Designing a minibinder for a helix-turn-helix protein from Negativicutes

The starting design is a 78-residue minibinder with two strands followed by two helices. Its second strand pairs with a strand of the target, a helix-turn-helix protein from Negativicutes. Its first helix lies against the target's N-terminal portion, and its second reaches the C-terminal helices.

Target: MEPNYLEIGKRLQEARKSANMSQQDLANLMNVSSSYVKNTERGGKPSISYLFTVANNCSVSFDWLLTGTHTSLDLKQIPNSNEETEDLLDNLRNILNTADPDIRIWAKVQLQKMFGEYLPAKK

Starting binder: MERIIVRYVVGGYRLEVPLEEAAEVVRKLEVAVEIAREHGDEEEYRELVRAAGFFAFAAELAERLRRREEERRREEEQ

Predicted complex (target, then binder):
Amino acid sequence: MEPNYLEIGKRLQEARKSANMSQQDLANLMNVSSSYVKNTERGGKPSISYLFTVANNCSVSFDWLLTGTHTSLDLKQIPNSNEETEDLLDNLRNILNTADPDIRIWAKVQLQKMFGEYLPAKK
Amino acid sequence: MERIIVRYVVGGYRLEVPLEEAAEVVRKLEVAVEIAREHGDEEEYRELVRAAGFFAFAAELAERLRRREEERRREEEQ
């Protein structure tokens, strides 16, 4: 799916206005120039971190900014890196504990493929 | 069946997605990957590619679980 920067820009403007902010208000919040904000609203190419931060601060979903449609994609800023590891472990535990045995074997193979380059060499 | 929520951290934000929606999340993350590619930030790009890979795995898992549930329901209808 290709990004539509003009439509993303319209949704960025919508989000800002719905949060009752001027372009200067958002620029101050984001620590960027008001020209940067204006450019992104006119179809300029924002960074992904800018899009995440707008979504969080304007209370809109990130996926809506990208495509104009919603999934249940919730953004929550995390305060430290230990939660990242715990999230991954919880995902794996829940997936592997509730999956059918054949699905569990398949899942283990996929996880080994995704993370295999971080594993020590086999003896 | 209990609703499985998968969680993945990218860019300092936690994404929380019901497993059955993972395939749509992959399609949206592919848009984000292209934005990062065109913006030129290699770290954002690689981080988003990894996130898309995780949700692609989640989407395949969701499909396999759905097919197993359909098989179980057919067996109950006999």
């Amino acid at each position: 799916m290709e990004p539509n920067y003009l439509e993303i820009g319209k949704r960025l403007q919508e989000a800002r206005k719905s949060a009752n902010m001027s372009q200067q208000d958002l620029a101050n919040l984001m620590n960027v120039s008001s020209s940067y904000v204006k450019n992104t609203e006119r179809g300029g190419k924002p960074s992904i971190s800018y899009l995440f931060t707008v979504a969080n601060n304007c209370s809109v979903s990130f996926d809506w900014l990208l495509t104009g449609t919603h999934t249940s994609l919730d953004l929550k800023q995390i305060p430290n890196s230990n939660e990242e590891t715990e999230d991954l472990l919880d995902n794996l535990r829940n997936i592997l504990n509730t999956a059918d045995p054949d699905i569990r074997i398949w899942a283990k193979v996929q996880l080994q493929k995704m993370f295999g380059e971080y594993l020590p060499a086999k003896k | 069946m209990e609703r499985i929520i998968v969680r993945y951290v990218v860019g300092g934000y936690r994404l929380e997605v019901p497993l059955e929606e993972a395939a749509e999340v992959v399609r949206k993350l592919e848009v984000a990957v292209e934005i990062a590619r065109e913006h030129g930030d290699e770290e954002e790009y690689r981080e988003l590619v990894r996130a898309a890979g995780f949700f692609a795995f989640a989407a395949e898992l969701a499909e396999r679980l759905r097919r197993r549930e359909e098989e179980r329901r057919r067996e109950e209808e006999q």

Every structure and effect on binding here is a computed prediction, plausible at best, and none has been measured. Each step makes replacements in the parent sequence, the best binder so far, and is judged against it.

Step 1. Does Y13I+E21L+E34L make a better binder? Result: No, a far worse one is predicted. In the parent, binder Y13 lies against target F52, N56, L75 and Q77, binder E21 hydrogen-bonds to target S72, and binder E34 touches target P3. The variant cannot be placed reliably. Losing the broad ring or the hydrogen bonds may outweigh removing a negative charge near target E2. The parent stays.

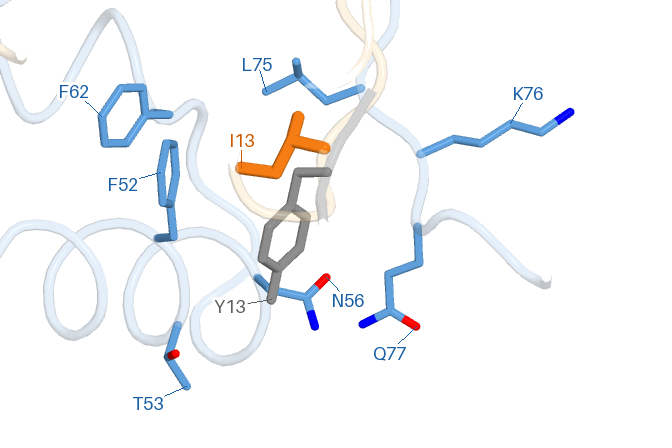
Y13I near target F52, N56, L75 and Q77, with the old side chain gray, the new one orange and target residues blue. In every panel, a dashed line is a polar contact in that particular model; the discussion ignores those that don't recur across predictions.

Step 2. With G12H, would the complex be more or less stable? Result: Less stable, in the prediction. This binder loop position keeps its backbone hydrogen bond to target I78, but binder L15 and H39 lose contact with target L75 and P46, respectively. Glycine may allow a turn that histidine strains. The parent is kept.

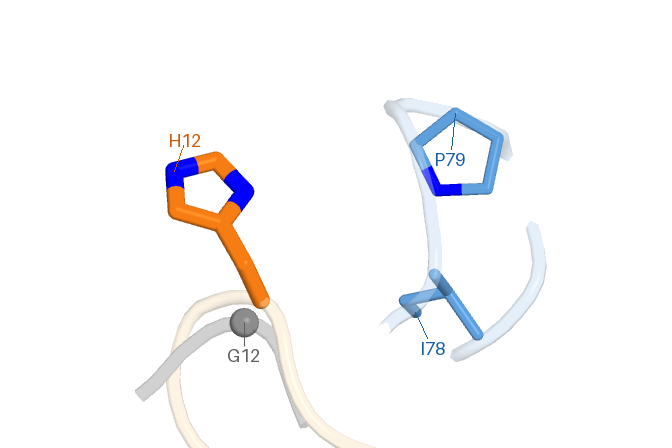
G12H beside target I78 and P79.

Step 3. Tell me if L15F+H39E+R64F compromises binding. Result: Yes, predicted binding is badly compromised. Binder L15 originally nestles against target L73 and L75, binder H39 against target P46 and S47, and binder R64 against target I103 and W106. Three separate patches change size or charge, and with no dependable pose the cause stays open. All three replacements are dropped.

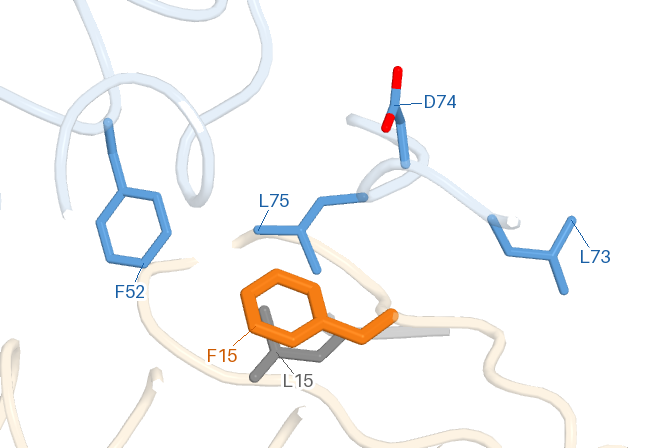
L15F near target F52, L73 and L75.

Step 4. Does R14L+A36I+F54V push affinity up or down? Result: Far down, as computed. Binder R14 forms salt bridges with target E83 and D87, which leucine cannot do. Isoleucine adds bulk where binder A36 grazes target I48, and valine removes the binder ring resting on target N91. Any of these could explain why no clear binding arrangement emerges. The parent stands.

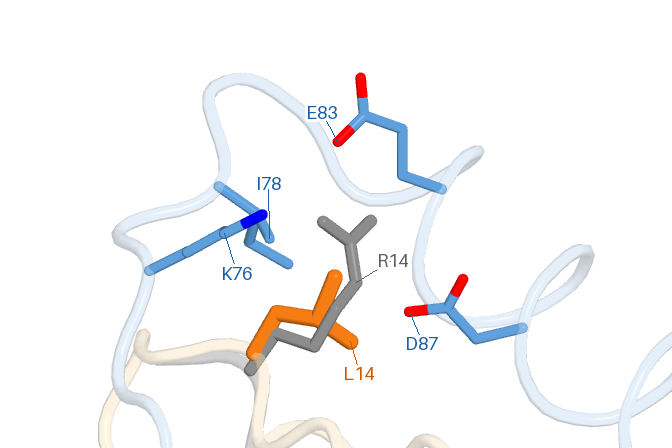
R14L, laid onto the parent's pose, with target K76, I78, E83 and D87.

Step 5. Is the binder improved by R27Y+K28E+E60I? Result: No, it is predicted to be much worse. Binder R27 has no lasting target contact, and binder E60 leans on target W106. Binder K28 forms a salt bridge with target D63 and hydrogen bonds with target T69. Reversing that charge is a plausible culprit, but it is not tested alone and the variant's position is uncertain. Nothing carries forward.

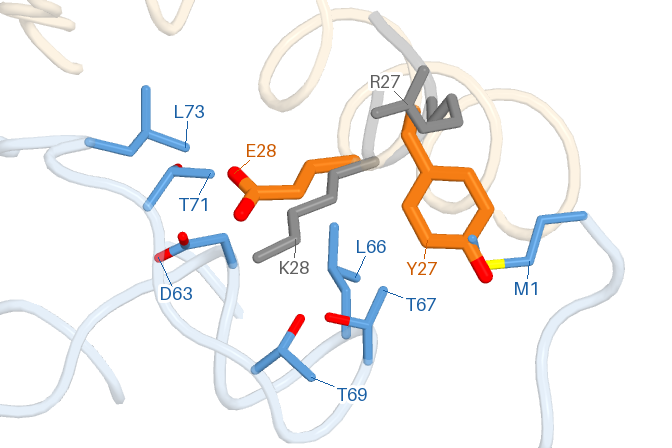
K28E and R27Y, laid onto the parent's pose, near target D63, T67, T69 and T71.

Step 6. If V9W+H39G+R68K went into the binder, would the complex gain or lose stability? Result: It is expected to lose a great deal. Binder W9 keeps valine's contacts with target I78 and E84 and adds a hydrogen bond to target D87. Binder K68 retains the salt bridge to target D100 and adds one to D102. Glycine, however, gives up target P46 and S47 and may loosen the binder's first helix. Added contacts evidently need not mean improvement, and the parent remains.

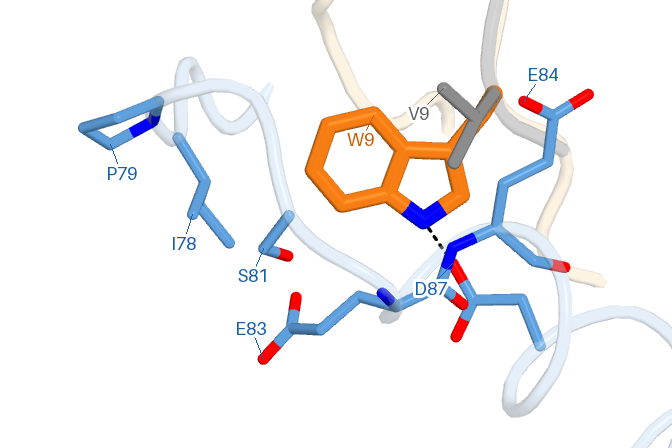
V9W near target I78, E83, E84 and D87.

Step 7. Tell me if E21D weakens binding. Result: It doesn't; it strengthens predicted binding. The shorter acid, in the binder's first helix, keeps a hydrogen bond to target S72 but loses the one to that residue's backbone. Farther away, binder Y8 and F54 gain contact with target F115, and binder I4 with target I95. A small shift in seating may improve this hydrophobic packing. E21D enters the parent sequence.

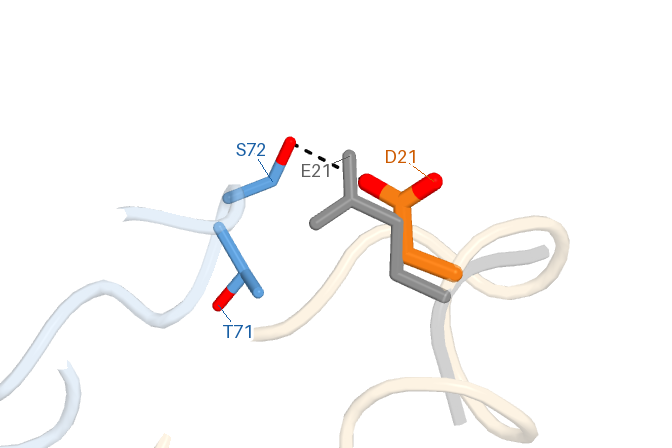
E21D beside target T71 and S72.

Step 8. Which way does R7S move affinity? Result: Neither way, the prediction suggests. Binder R7, on the first strand, touches target N91 and hydrogen-bonds to it through the backbone. Serine loses these contacts and only brushes target L88, while binder E16 gains a salt bridge to target K76. The long side chain seems dispensable, but the parent is unchanged.

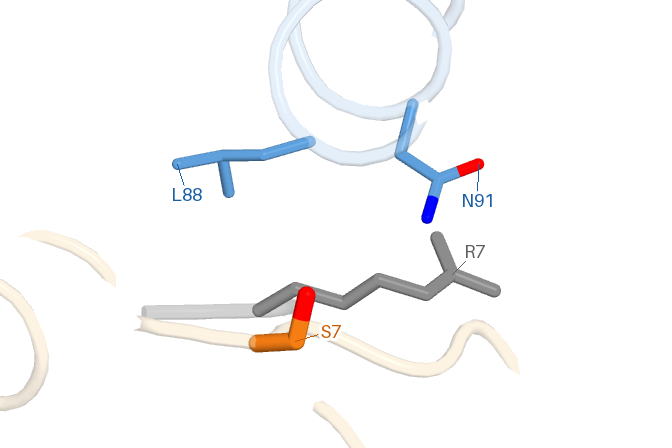
R7S near target L88 and N91.

Step 9. Does K28D+E38Y+L48A make a better binder? Result: No, the modelled binder is far worse. Aspartate puts a negative charge where binder K28 pairs with target D63. Tyrosine removes binder E38's salt bridge to target K45, and alanine shortens the binder leucine touching target I48. No convincing pose results, and the three effects cannot be separated. The parent stays.

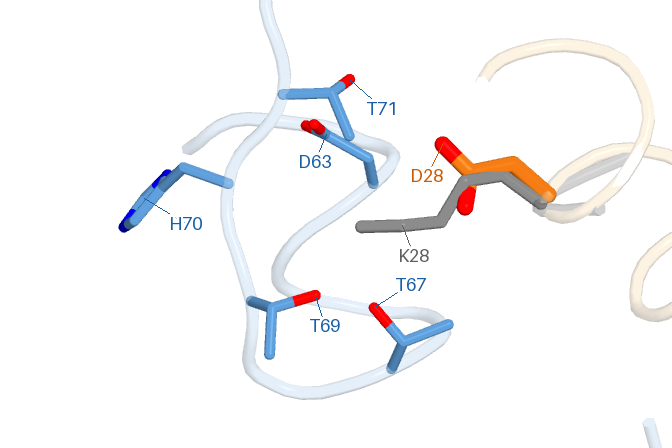
K28D, laid onto the parent's pose, near target D63, T67, T69 and T71.

Step 10. Would R7Y+L15N+E38V leave the complex more or less stable? Result: Much less stable, as predicted. Binder Y7 gains hydrogen bonds to target D87 and D90. Binder N15 leaves target L73 and L75 for F52 and Q77, and binder V38 loses the hydrogen bond to target Y5 and the salt bridge to K45. The backbone bond from binder G12 to target I78 also disappears. The new polar contacts apparently cannot cover these losses, and the variant is set aside.

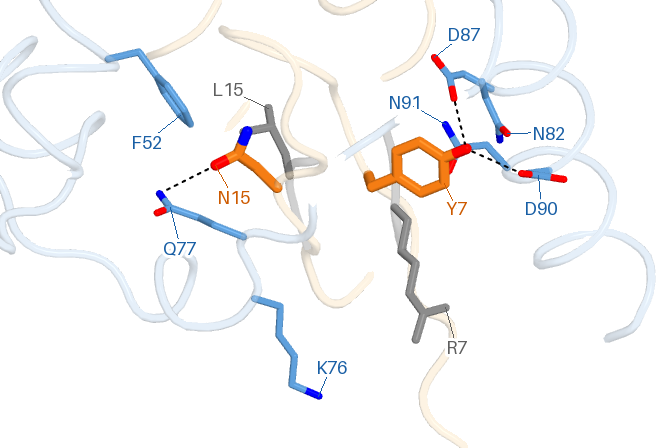
R7Y and L15N near target F52, Q77, D87, D90 and N91.

Step 11. Tell me if E38M compromises binding. Result: Yes, severely, according to the prediction. Binder E38, in the first helix, hydrogen-bonds to target Y5 and pairs with target K45. Methionine has similar length but no charge, and the binder no longer settles into a reliable position. This single replacement suggests that the acid group matters. E38 stays for now.

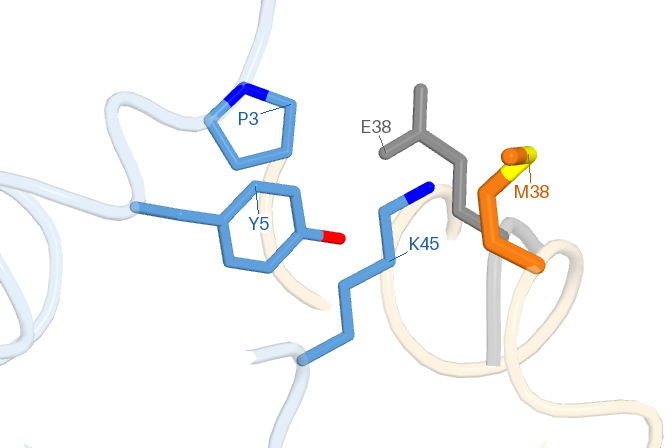
E38M near target P3, Y5 and K45.

Step 12. Does L15D push affinity up or down? Result: Sharply down, as modelled. Binder L15 projects from the second strand onto target L73 and L75, and with aspartate no trustworthy pose is found. Burying a charge between those leucines is probably costly. Asparagine and phenylalanine also appear here in far worse variants, though alongside other replacements. The parent keeps leucine.

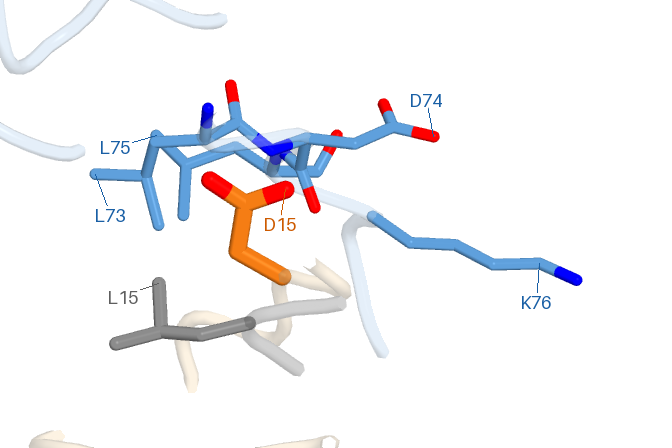
L15D, laid onto the parent's pose, near target L73, D74, L75 and K76.

Step 13. Is V9Y+E24R+E60G an improvement? Result: No, a far poorer binder is predicted. In the parent, binder V9, E24 and E60 touch target I78, T71 and W106, respectively. The replacements add strand bulk, reverse a charge and put flexible glycine in a helix. The variant's placement is too uncertain to show which matters, and the parent stands.

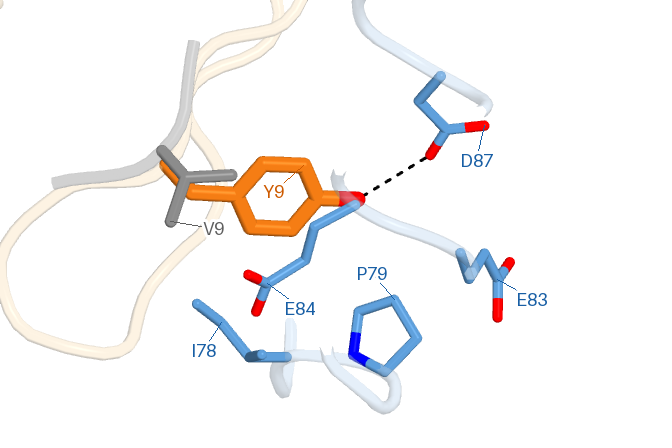
V9Y near target I78, E83, E84 and D87.

Step 14. With A32G, would the complex be more or less stable? Result: Less stable, by computation. Binder A32 sets its methyl group against target F62, whereas glycine only skims target I48 and L66. Binder Y8 and F54 also lose target F115. Alanine probably both fills a small space and steadies the first helix, and it is kept.

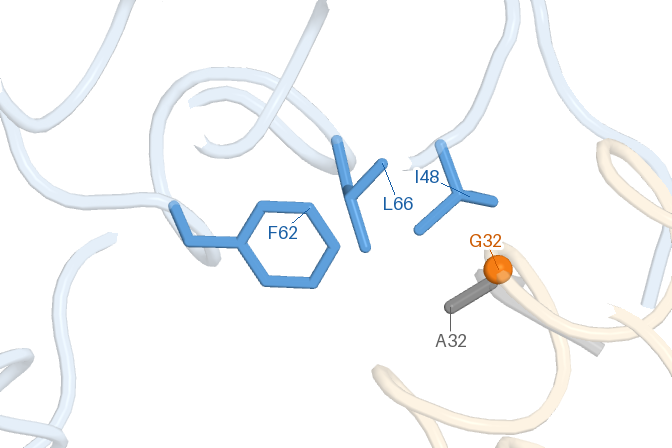
A32G near target I48, F62 and L66.

Step 15. Tell me if R14T+F54Y+L61V harms binding. Result: Yes, predicted binding suffers greatly. Binder T14 keeps the backbone pairing with target K76 but loses the salt bridge to D87. Binder Y54 leaves target L92 and F115 and hydrogen-bonds to N91, while binder V61 trades target L96 and W106 for I95. Both charge pairing and hydrophobic packing appear to erode. The parent remains.

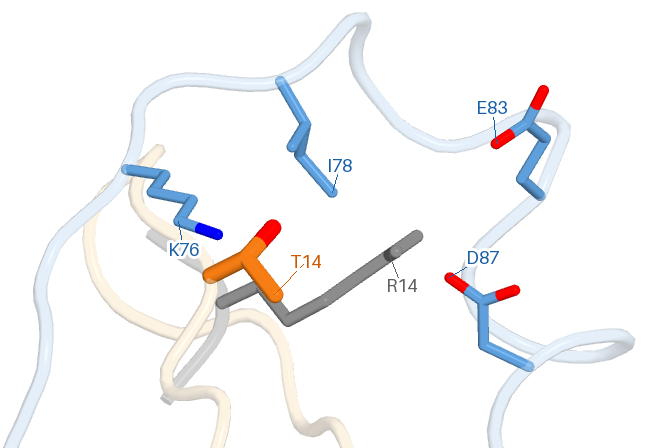
R14T near target K76, I78, E83 and D87.

Step 16. Does E16F raise or lower affinity? Result: It lowers predicted affinity a great deal. Binder E16 sits near the like-charged target D74 and touches target K76. Phenylalanine removes that repulsion, touches both residues and keeps the backbone bond to D74. Yet binder V17 loses target L73, and binder Y8 and F54 lose target F115. The local contacts do not explain so large a drop. E16 stays.

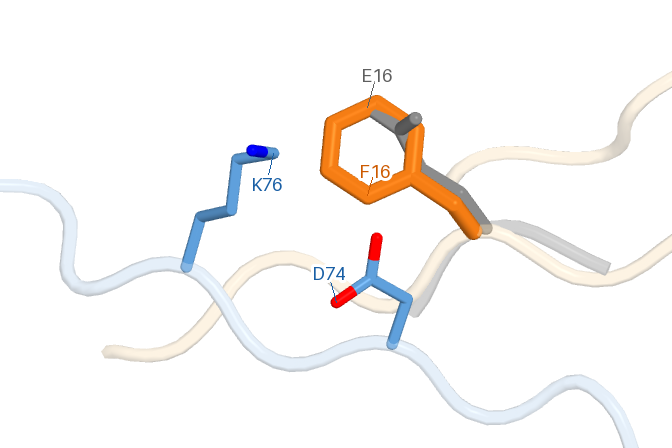
E16F beside target D74 and K76.

Step 17. Does E16K make a better binder? Result: No, a worse one is predicted. Binder K16 keeps the backbone bond to target D74 but forms no salt bridge with it and loses contact with target K76. Taken with phenylalanine, this suggests that glutamate's fit beside the positive K76 outweighs its nearness to D74. The parent is retained.

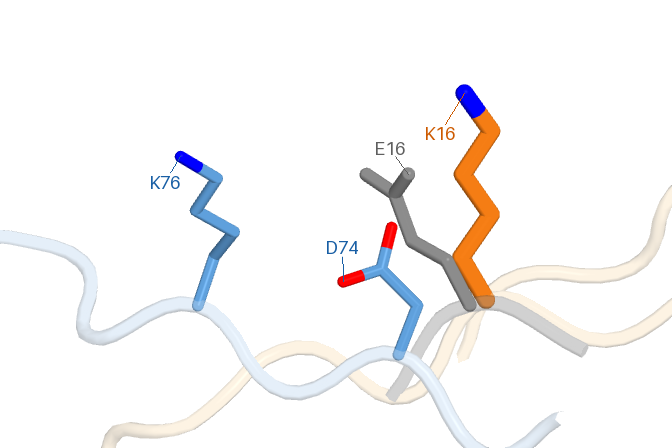
E16K beside target D74 and K76.

Step 18. Would R7S+V25L+E44M make the complex more or less stable? Result: More stable, in the prediction. Binder M44 gives up glutamate's hydrogen bonds to the target backbone at I48 and S49, but keeps touching I48 and reaches F52, which binder L15 now meets too. Binder L25 stays on target L73, and binder S7 hydrogen-bonds to target N91. Since R7S alone made little difference, better hydrophobic packing from the other two is a reasonable guess, though neither is isolated. All three join the parent sequence.

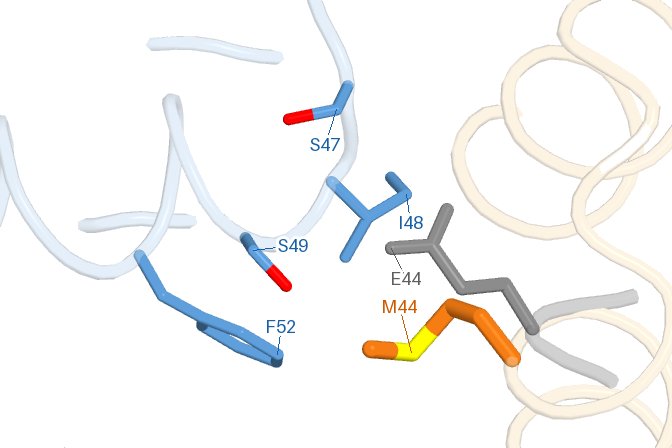
E44M near target S47, I48, S49 and F52.

Step 19. Tell me if I5R+P18R+E38D compromises binding. Result: It doesn't; predicted binding is stronger. Binder position 5 goes from grazing target N91 to hydrogen-bonding with the backbone of target S72. Binder R18 adds a backbone hydrogen bond to S72, plausibly because it has the amide hydrogen that proline lacks. Binder D38 loses the salt bridge to target K45 but keeps the bond to Y5, so that bond may be what methionine misses. The credit is shared, and all three are kept.

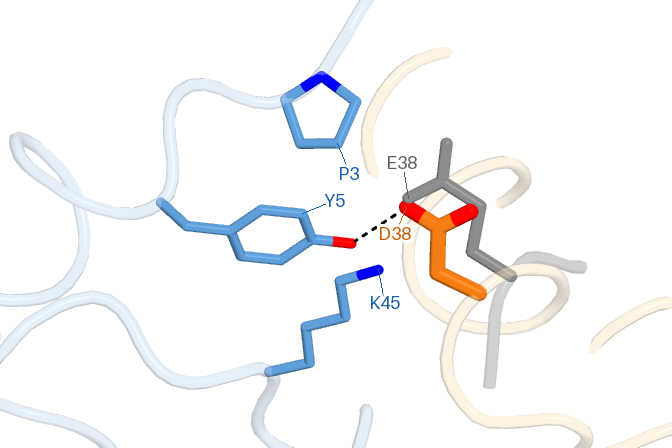
E38D near target P3, Y5 and K45.

The best design overall carries I5R+R7S+P18R+E21D+V25L+E38D+E44M. It is predicted to bind far better than the start, with a confidently modelled interface.

Final binder: MERIRVSYVVGGYRLEVRLEDAAELVRKLEVAVEIARDHGDEEMYRELVRAAGFFAFAAELAERLRRREEERRREEEQ

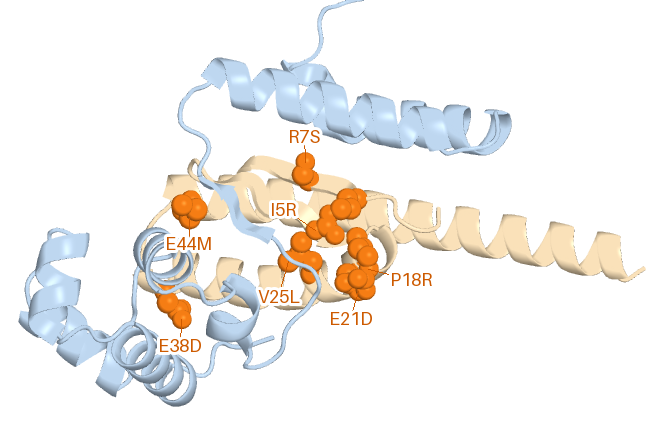
The final complex, with the target pale blue, the binder pale orange and side chains that differ from the start as orange spheres.

What does this target want? The predictions favor a binder strand paired with target D74, K76 and I78, with glycine at binder position 12, leucine at 15 against target L73 and L75, and glutamate at 16. In the first helix they favor aspartate at 21 for target S72, alanine at 32, and an acid at 38 that hydrogen-bonds to target Y5.

With less certainty, since these change only in groups, they favor binder Y13 and M44 on target F52, binder L25 on target L73, binder R5 and R18 at target S72, and positive binder R14 and K28 near target D87 and D63. Binder F54, L61 and the untested F57 cover the hydrophobic surface around target I95, W106 and F115. Binder position 7 tolerates a small side chain.

The predictions argue against burying a charge at binder position 15, removing the acid at 38, putting glycine at 32, or swapping E16 for an aromatic or positive residue merely because a like charge lies nearby.